# Reading a minibinder interface on a Pseudomonas RNase A-like protein

The target, an RNase A-like domain-containing protein from Pseudomonas: MSTHEAQGGHLIIKHIGRTDTQLAQGLQAEPHIPAASTFSDRAGAEAAVSEALKVNAQKVQDFLSSKKSKTTITHHLNQPVGVSLLSGATHPQPALKLLLVLKKDPKLPLGYFLLTGFPEL

The starting design, a 90-residue minibinder: GEEDEIIRLLRRAARVAYDLYRRAERRRRDEDAEDELIDLLMELSFYLDDDDNFFGMLIYYAIAIVNDEVDPSYYREIYDLARRMLRELQ

Predicted complex (target, then binder):
């Protein structure tokens, strides 16, 4: 299990393996939300997260050197990592974008952990 | 218990959101309070099932704050959301 999940990144797990029905139900309950998303599986999610952090390593270092406590990283993939159901749509679409929220924690070896992450269109 | 912790978090979130709303009306920022509110919203969403009525809203607002994409009405909406959640628990 990644260090990020051990330190409070449980929200990434909540975005794995949701069905179309679950996505639709979430949007109906909260009509102001623009989309509901899910990773297809854990292995794909972990690979995508690892790629995003590796490709964006300079942005992570810049974040760690800044005064900000939290930041987002958006990363584009060559293959879908999951699906996203737009509000008002009947069918989910393949999601090739990943959003991560990083939070500083100077006590950790990396100096941060992933607070959450999910696919986007 | 867990319900008591959720109630405590909701009360704090409502207070912080309302104070931020009032400061935003005066065009003032409080980055520490914004950071606290993000943490509160994320922690609250941890207690919810992912198909819960409130889960997506908590995440949506938290990310908007992280990205500095909020306007003053968002803080009032977060306040109202926290108050609604409190009423459903009490």
């Amino acid at each position: 299990m990644s260090t990020h999940e051990a330190q409070g990144g449980h929200l990434i797990i909540k975005h794995i393996g949701r069905t179309d029905t679950q996505l639709a139900q979430g949007l109906q309950a909260e009509p102001h939300i623009p989309a509901a998303s899910t990773f297809s599986d854990r292995a794909g999610a972990e690979a995508a997260v690892s790629e995003a952090l590796k490709v964006n390593a300079q942005k992570v270092q810049d974040f760690l050197s800044s005064k900000k406590s939290k930041t987002t990283i958006t990363h584009h993939l060559n293959q879908p990592v999951g699906v996203s159901l737009l509000s008002g749509a009947t069918h989910p679409q393949p999601a090739l974008k990943l959003l991560l929220v990083l939070k500083k924690d100077p006590k950790l070896p990396l100096g941060y952990f992933l607070l959450t992450g999910f696919p986007e269109l | 218990g867990e319900e008591d912790e959720i109630i405590r978090l909701l009360r704090r979130a409502a207070r912080v959101a309302y104070d931020l709303y009032r400061r935003a009306e005066r065009r003032r920022r409080d980055e520490d309070a914004e950071d606290e509110l993000i943490d509160l919203l994320m922690e609250l969403s941890f207690y919810l099932d992912d198909d819960d009525n409130f889960f997506g809203m908590l995440i949506y607002y938290a990310i908007a704050i992280v990205n500095d994409e909020v306007d003053p009405s968002y803080y009032r909406e977060i306040y109202d959301l926290a108050r609604r959640m409190l009423r459903e628990l009490q």

The binder docks mainly through its second and third helices. Helix 2 sets D35 and D39 against the target's lysines (K70 and, for D39, also K103), and M42 against the target's L11, L115 and T116. Helix 3 runs from the target loop around E30 and P34 to the strands carrying T72, L99, V101 and F118. The binder loop between these helices meets the target's K14 and R18.

All structures and binding outcomes here are computed from predicted complexes, not measured.

## 1. I38→R

Given I38→R, the candidate is expected to fall far short of the starting design in binding. The helix 2 isoleucine rests against the target's K70, whereas the arginine version has no reliable docking arrangement. A positive charge beside that lysine is a plausible cause.

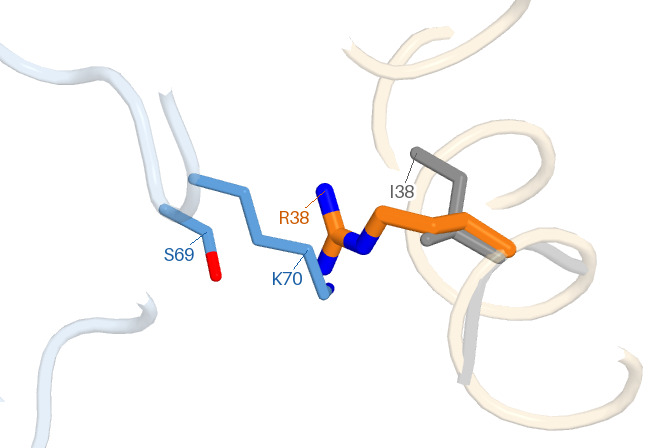
I38→R laid onto the earlier design's pose near target S69 and K70, with the old side chain gray, the new one orange and target residues blue. Dashes in these pictures mark polar contacts in a single prediction; the description keeps to bonds found in a majority of the models.

## 2. Y60→W

In silico, affinity declines with Y60→W relative to the running best, still the starting design. Y60, on helix 3, lies against the target's P34, a common pairing of aromatic ring and proline. Tryptophan may fit this spot less well, but its modelled placement is too uncertain to tell.

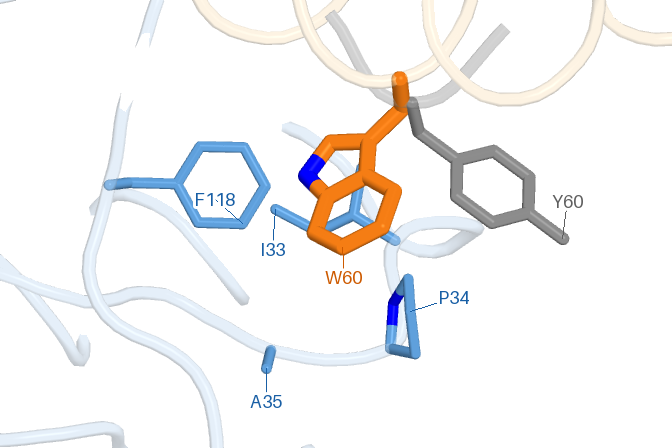
Y60→W with target I33, P34, A35 and F118.

## 3. G56→R

Under G56→R, interaction with the target is predicted to be disfavoured. The helix 3 glycine only grazes the target's I33. Arginine reaches the target's G26 and A36 but brings its charge close to the target's R18. Elsewhere, binder V66 gains target V101 while binder M42 loses target L11. Repulsion probably outweighs the extra packing.

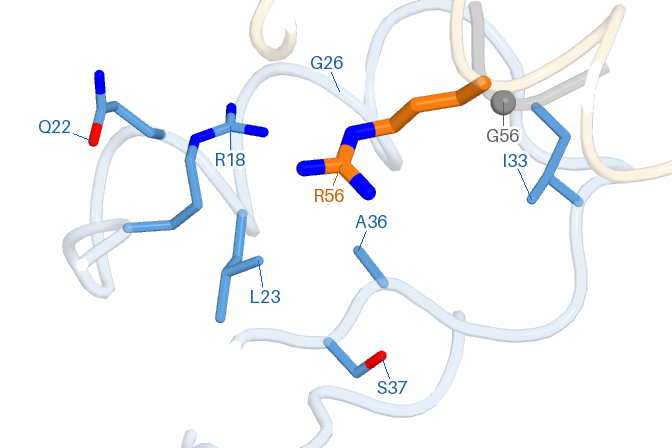
G56→R among target residues including R18, G26, I33 and A36.

## 4. M42→F

With M42→F, the binder's modelled hold on the target tightens. Phenylalanine keeps methionine's contacts with the target's L11, L115 and T116 and adds V101, while binder N53 moves from target A29 to Q28. A rigid, nonpolar ring seems to fill this largely hydrophobic patch better than a flexible chain. F42 is carried forward in the running best.

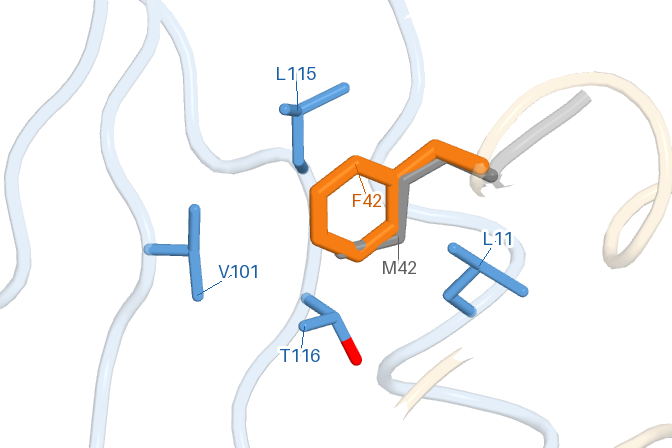
M42→F with target L11, V101, L115 and T116.

## 5. N67→R

Given N67→R, the candidate is expected to roughly equal the running best. On helix 3, asparagine touches the target's T72 and hydrogen-bonds to it. Arginine gives that up and leans on the target's L99, and binder N53 returns to target A29. It looks like an even trade, and N67 stays.

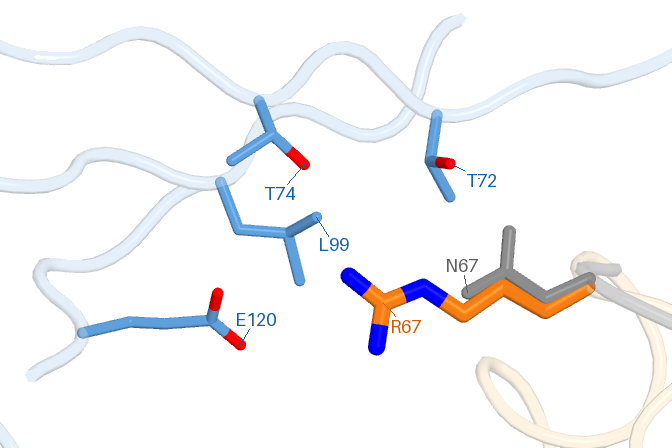
N67→R with target T72, T74, L99 and E120.

## 6. I38→A

In silico, the I38→A candidate's affinity is on par with the running best. Alanine hardly reaches the target's K70, and binder F42 loses target T116, at little apparent cost. Read alongside I38→R, this suggests that the position can spare its bulk but dislikes a long, positive side chain. I38 is retained.

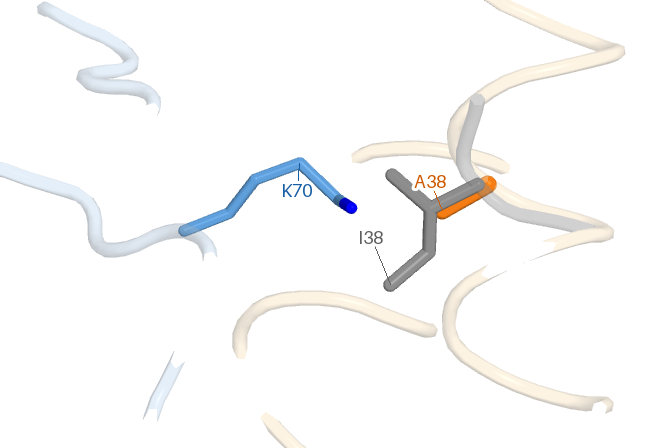
I38→A beside target K70.

## 7. F42→Y

Under F42→Y, binding is predicted to be strongly disfavoured. Tyrosine keeps the target's L11 and L115 but exchanges V101 and T116 for H10 and F113, and the whole binder shifts. Binder D39 loses its salt bridge to target K70, and binder F46 and L48 lose their backbone hydrogen bonds to target K14. New contacts from binder I38 and S45 do not appear to compensate. The hydroxyl is probably hard to bury where phenylalanine sits.

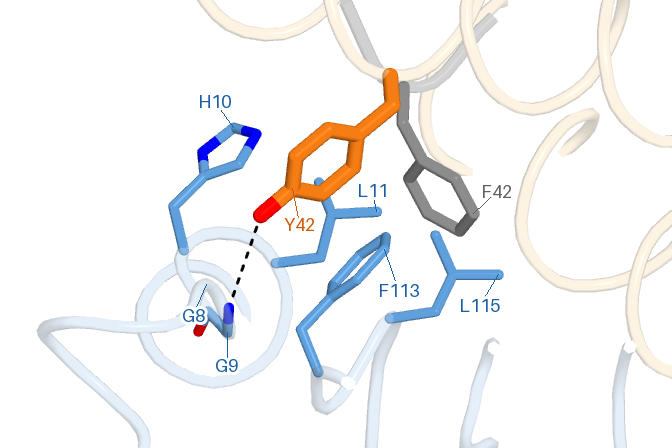
F42→Y near target H10, L11, F113 and L115, with the old binder laid onto the new pose.

## 8. D39→Q

With D39→Q, the predicted hold loosens sharply. The helix 2 aspartate forms salt bridges with the target's K70 and K103, and the glutamine candidate cannot be placed with confidence. A neutral amide cannot balance those lysines, so the missing charge is the likely problem.

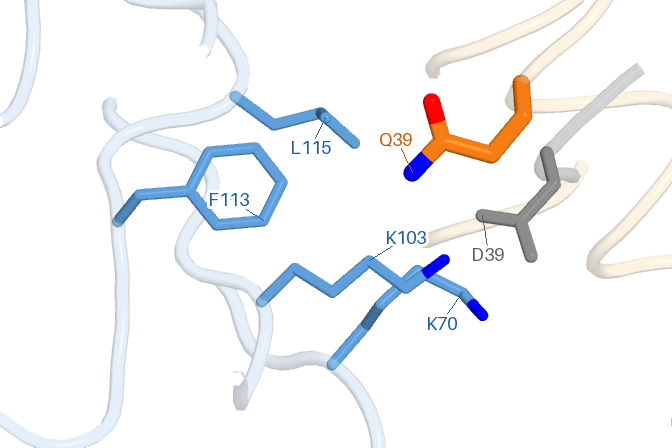
D39→Q with target K70, K103, F113 and L115.

## 9. Y61→H

Given Y61→H, the candidate is expected to bind far less well than the running best. Y61, on helix 3, merely brushes the target's E30 and H32, yet with histidine no dependable complex emerges. Such faint contacts don't explain so large a drop.

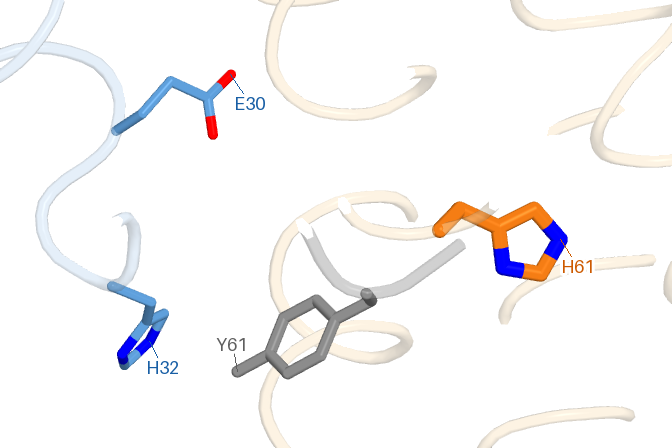
Y61→H near target E30 and H32.

## 10. M57→R

In silico, M57→R lowers affinity relative to the running best. Methionine, on helix 3, lies against the target's E30 and I33. Arginine makes a salt bridge with E30 but leaves I33, and binder N53 slips from target Q28 to A29. The ion pair may be worth less than the nonpolar contact it replaces, especially as binder R84 already pairs with E30 in the starting design.

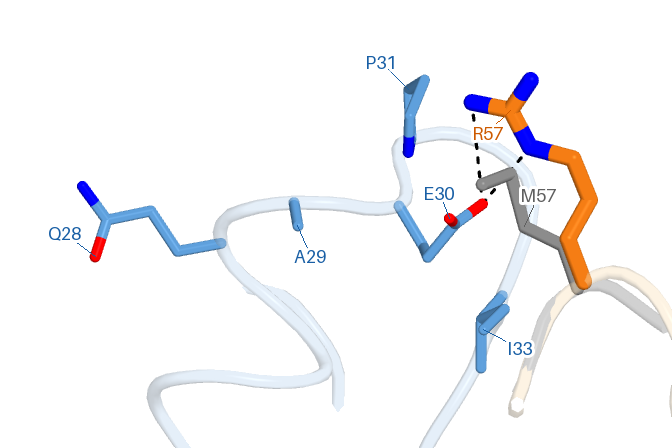
M57→R beside the target stretch from Q28 to I33, including E30.

## 11. I59→E

Under I59→E, interaction with the target is predicted to be favoured. The helix 3 isoleucine makes only glancing contact with the target's L11 and F118. Glutamate fits against the target's H15 and T116 and hydrogen-bonds to both, so it apparently serves polar groups that isoleucine cannot.

The binder also shifts: its G56 gains a backbone hydrogen bond to target E30, its D50 loses one to target R18, and its N53 leaves target Q28. The running best now carries M42→F + I59→E.

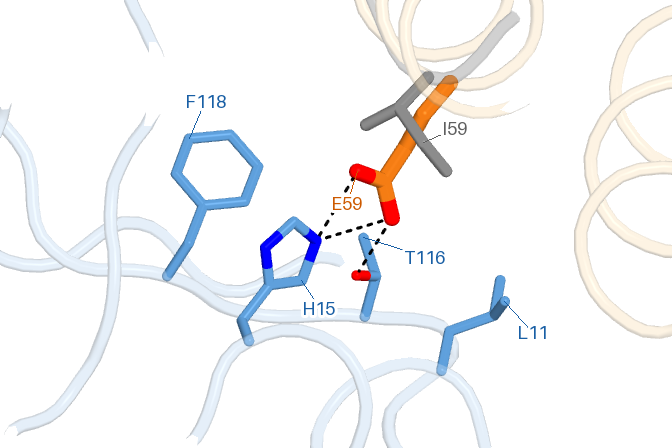
I59→E with target L11, H15, T116 and F118.

## 12. I63→L

With I63→L, the modelled hold becomes much looser. Isoleucine, on helix 3, contacts the target's V101 and F118. Leucine keeps F118 but swaps V101 for L99, and the backbone bond between binder G56 and target E30 disappears. The side chains are isomers, so shape is the likely issue, though this modest rearrangement hardly accounts for the size of the loss.

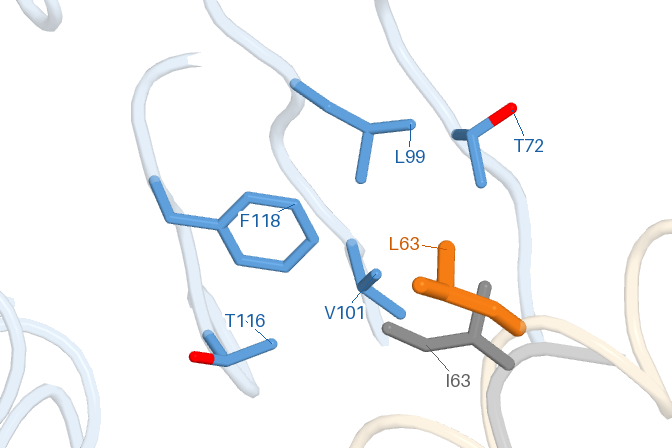
I63→L with target T72, L99, V101, T116 and F118.

## 13. F46→Y

Given F46→Y, the candidate is expected to match the running best. Either ring on helix 2 rests on the target's H10, and the backbone hydrogen bond to the target's K14 persists. The hydroxyl seems to have room but no useful partner. F46 stays.

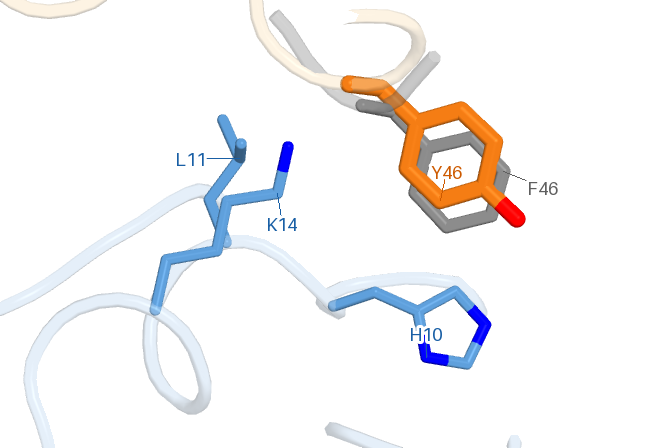
F46→Y with target H10, L11 and K14.

## 14. N67→R

In silico, N67→R, now made alongside E59, improves affinity over the running best. Asparagine's hydrogen bond to the target's T72 gives way to an arginine that lies along T72 and L99 and forms a salt bridge with the target's E120. Binder N53 and M57 pick up target Q28 and A29 respectively, while binder G56 loses its bond to target E30.

That salt bridge is absent in candidate 5, so the shift accompanying E59 may bring E120 within reach. R67 joins the running best.

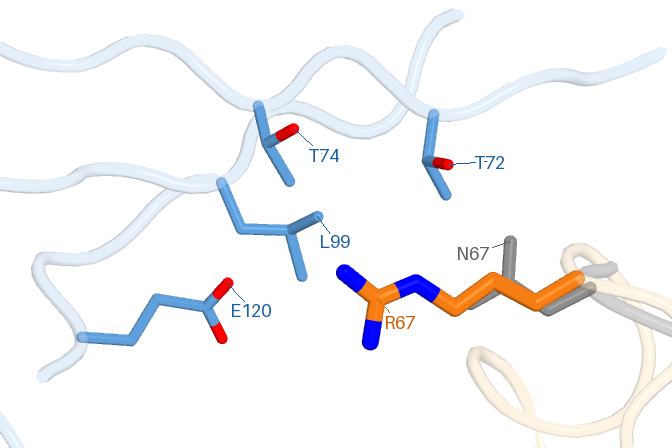
N67→R with target T72, T74, L99 and E120.

## 15. D39→N

Under D39→N, binding is predicted to be disfavoured. Asparagine hydrogen-bonds to the target's K70, but the salt bridges to K70 and K103 are gone, as is binder D35's backbone bond to K70. Asparagine is nearly the same shape as aspartate, so this points to charge more directly than D39→Q does.

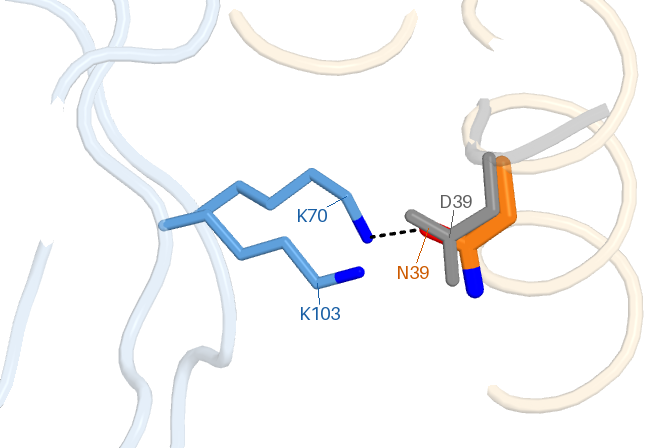
D39→N with target K70 and K103.

## 16. F46→Y

With F46→Y on the background containing R67, the predicted hold is essentially unchanged. The contact with target H10 and the backbone bond to target K14 survive, and binder N53 lets go of target Q28. Again the hydroxyl appears to add nothing, and F46 is kept.

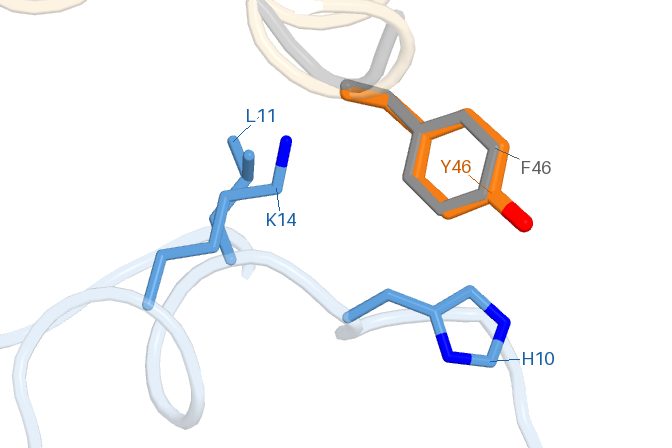
F46→Y with target H10, L11 and K14.

## 17. Y60→N

Given Y60→N, the candidate is expected to fall well short of the running best. Asparagine loses the target's P34 and just skims E30, H32 and I33. The binder shifts, taking its F42 from target V101 toward H10 and F113 and breaking its D35 backbone bond and D39 salt bridge to target K70. Since tryptophan also does poorly, tyrosine's particular fit on the proline may help position the binder.

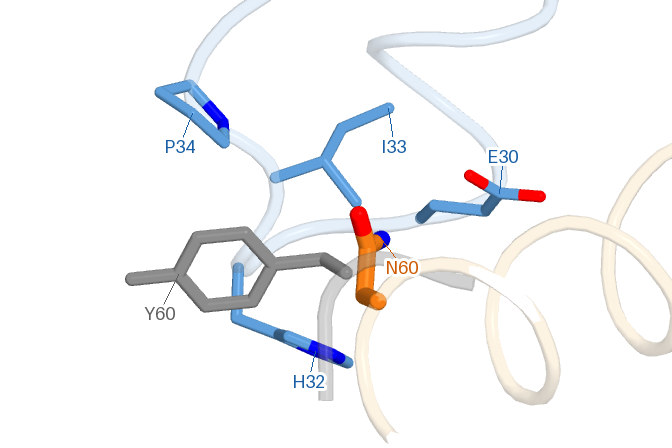
Y60→N with target E30, H32, I33 and P34.

## 18. F42→Y

In silico, F42→Y reduces affinity again, this time with E59 and R67 present. As in candidate 7, the ring abandons the target's V101 and T116 for H10 and F113, and the binder moves. Its D35 backbone bond and D39 salt bridge to target K70 break, and its S45 switches hydrogen-bond partners from target K14 to H10. The repeat supports the idea that this patch excludes a hydroxyl.

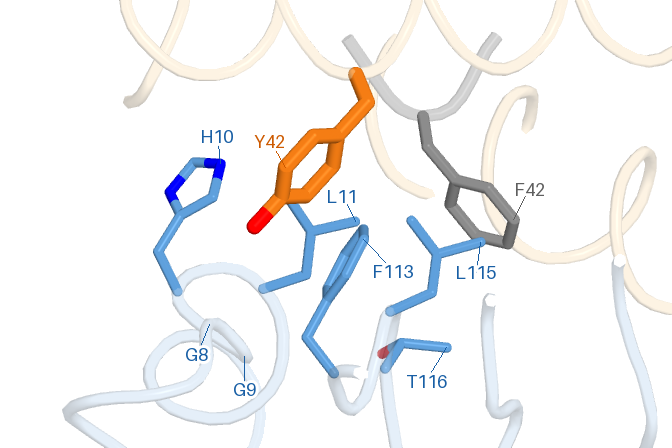
F42→Y near target H10, L11, F113, L115 and T116, with the old binder's side chain shown for comparison.

## 19. F42→R

Under F42→R, interaction is predicted to be heavily disfavoured. Arginine leaves the target's L11, V101, L115 and T116 altogether, resting on F113 and hydrogen-bonding to the backbone of Q7. The binder shifts, and its D35, D39 and S45 lose the same interactions as in candidate 18. A charged group presumably cannot stay buried in this patch.

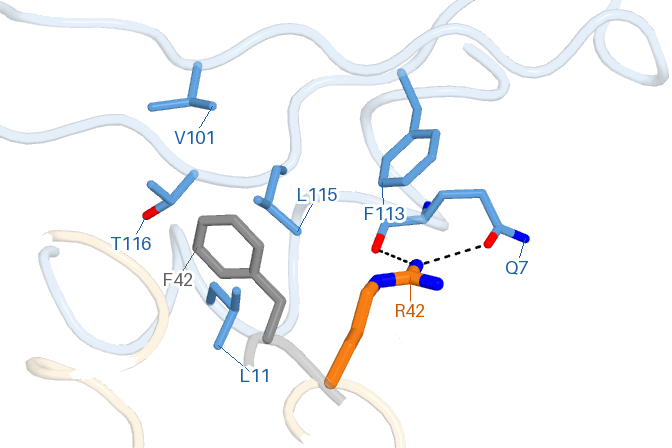
F42→R with target Q7, L11, V101, F113, L115 and T116.

## What this target wants from a binder

The best design overall is candidate 14, carrying M42→F + I59→E + N67→R. It is predicted to bind far better than the starting design, with a confidently modelled interface.

Final sequence: GEEDEIIRLLRRAARVAYDLYRRAERRRRDEDAEDELIDLLFELSFYLDDDDNFFGMLEYYAIAIVRDEVDPSYYREIYDLARRMLRELQ

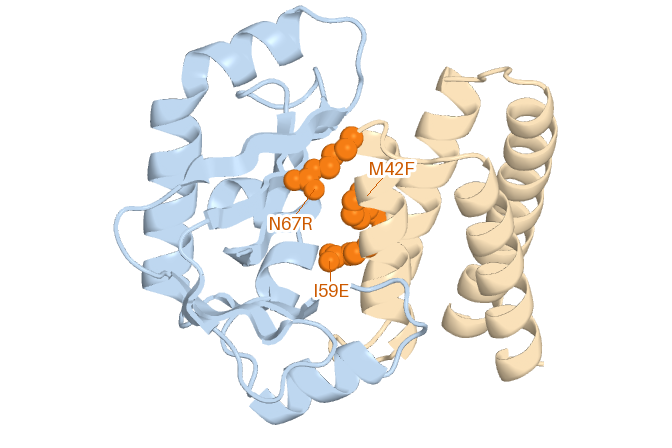
The whole final complex, with the target pale blue, the binder pale orange and the side chains that differ from the start as orange spheres.

The predictions favour closely fitted nonpolar packing at the centre. Binder position 42 does best with phenylalanine against the target's L11, V101, L115 and T116, and position 63 prefers isoleucine to leucine on the target's V101 and F118. Along the target's loop, tyrosine at binder position 60 suits P34 and methionine at 57 suits I33.

Around that packing, they favour polar groups with specific partners: aspartate at binder position 39 for the target's K70 and K103, glutamate at 59 for H15 and T116, and arginine at 67 for E120, a gain seen only with E59 present. The final model also pairs binder D35, D50 and R84 with target K70, R18 and E30 respectively, and has binder backbone bonds to target K14, though no substitution isolates their value.

Binder position 38 tolerates alanine, and 46 takes phenylalanine or tyrosine. The predictions argue against a hydroxyl or positive charge at 42, a neutral amide at 39, histidine at 61, and arginine at 57. They also disfavour arginine at 38 or 56, where it would face the target's own positive charges.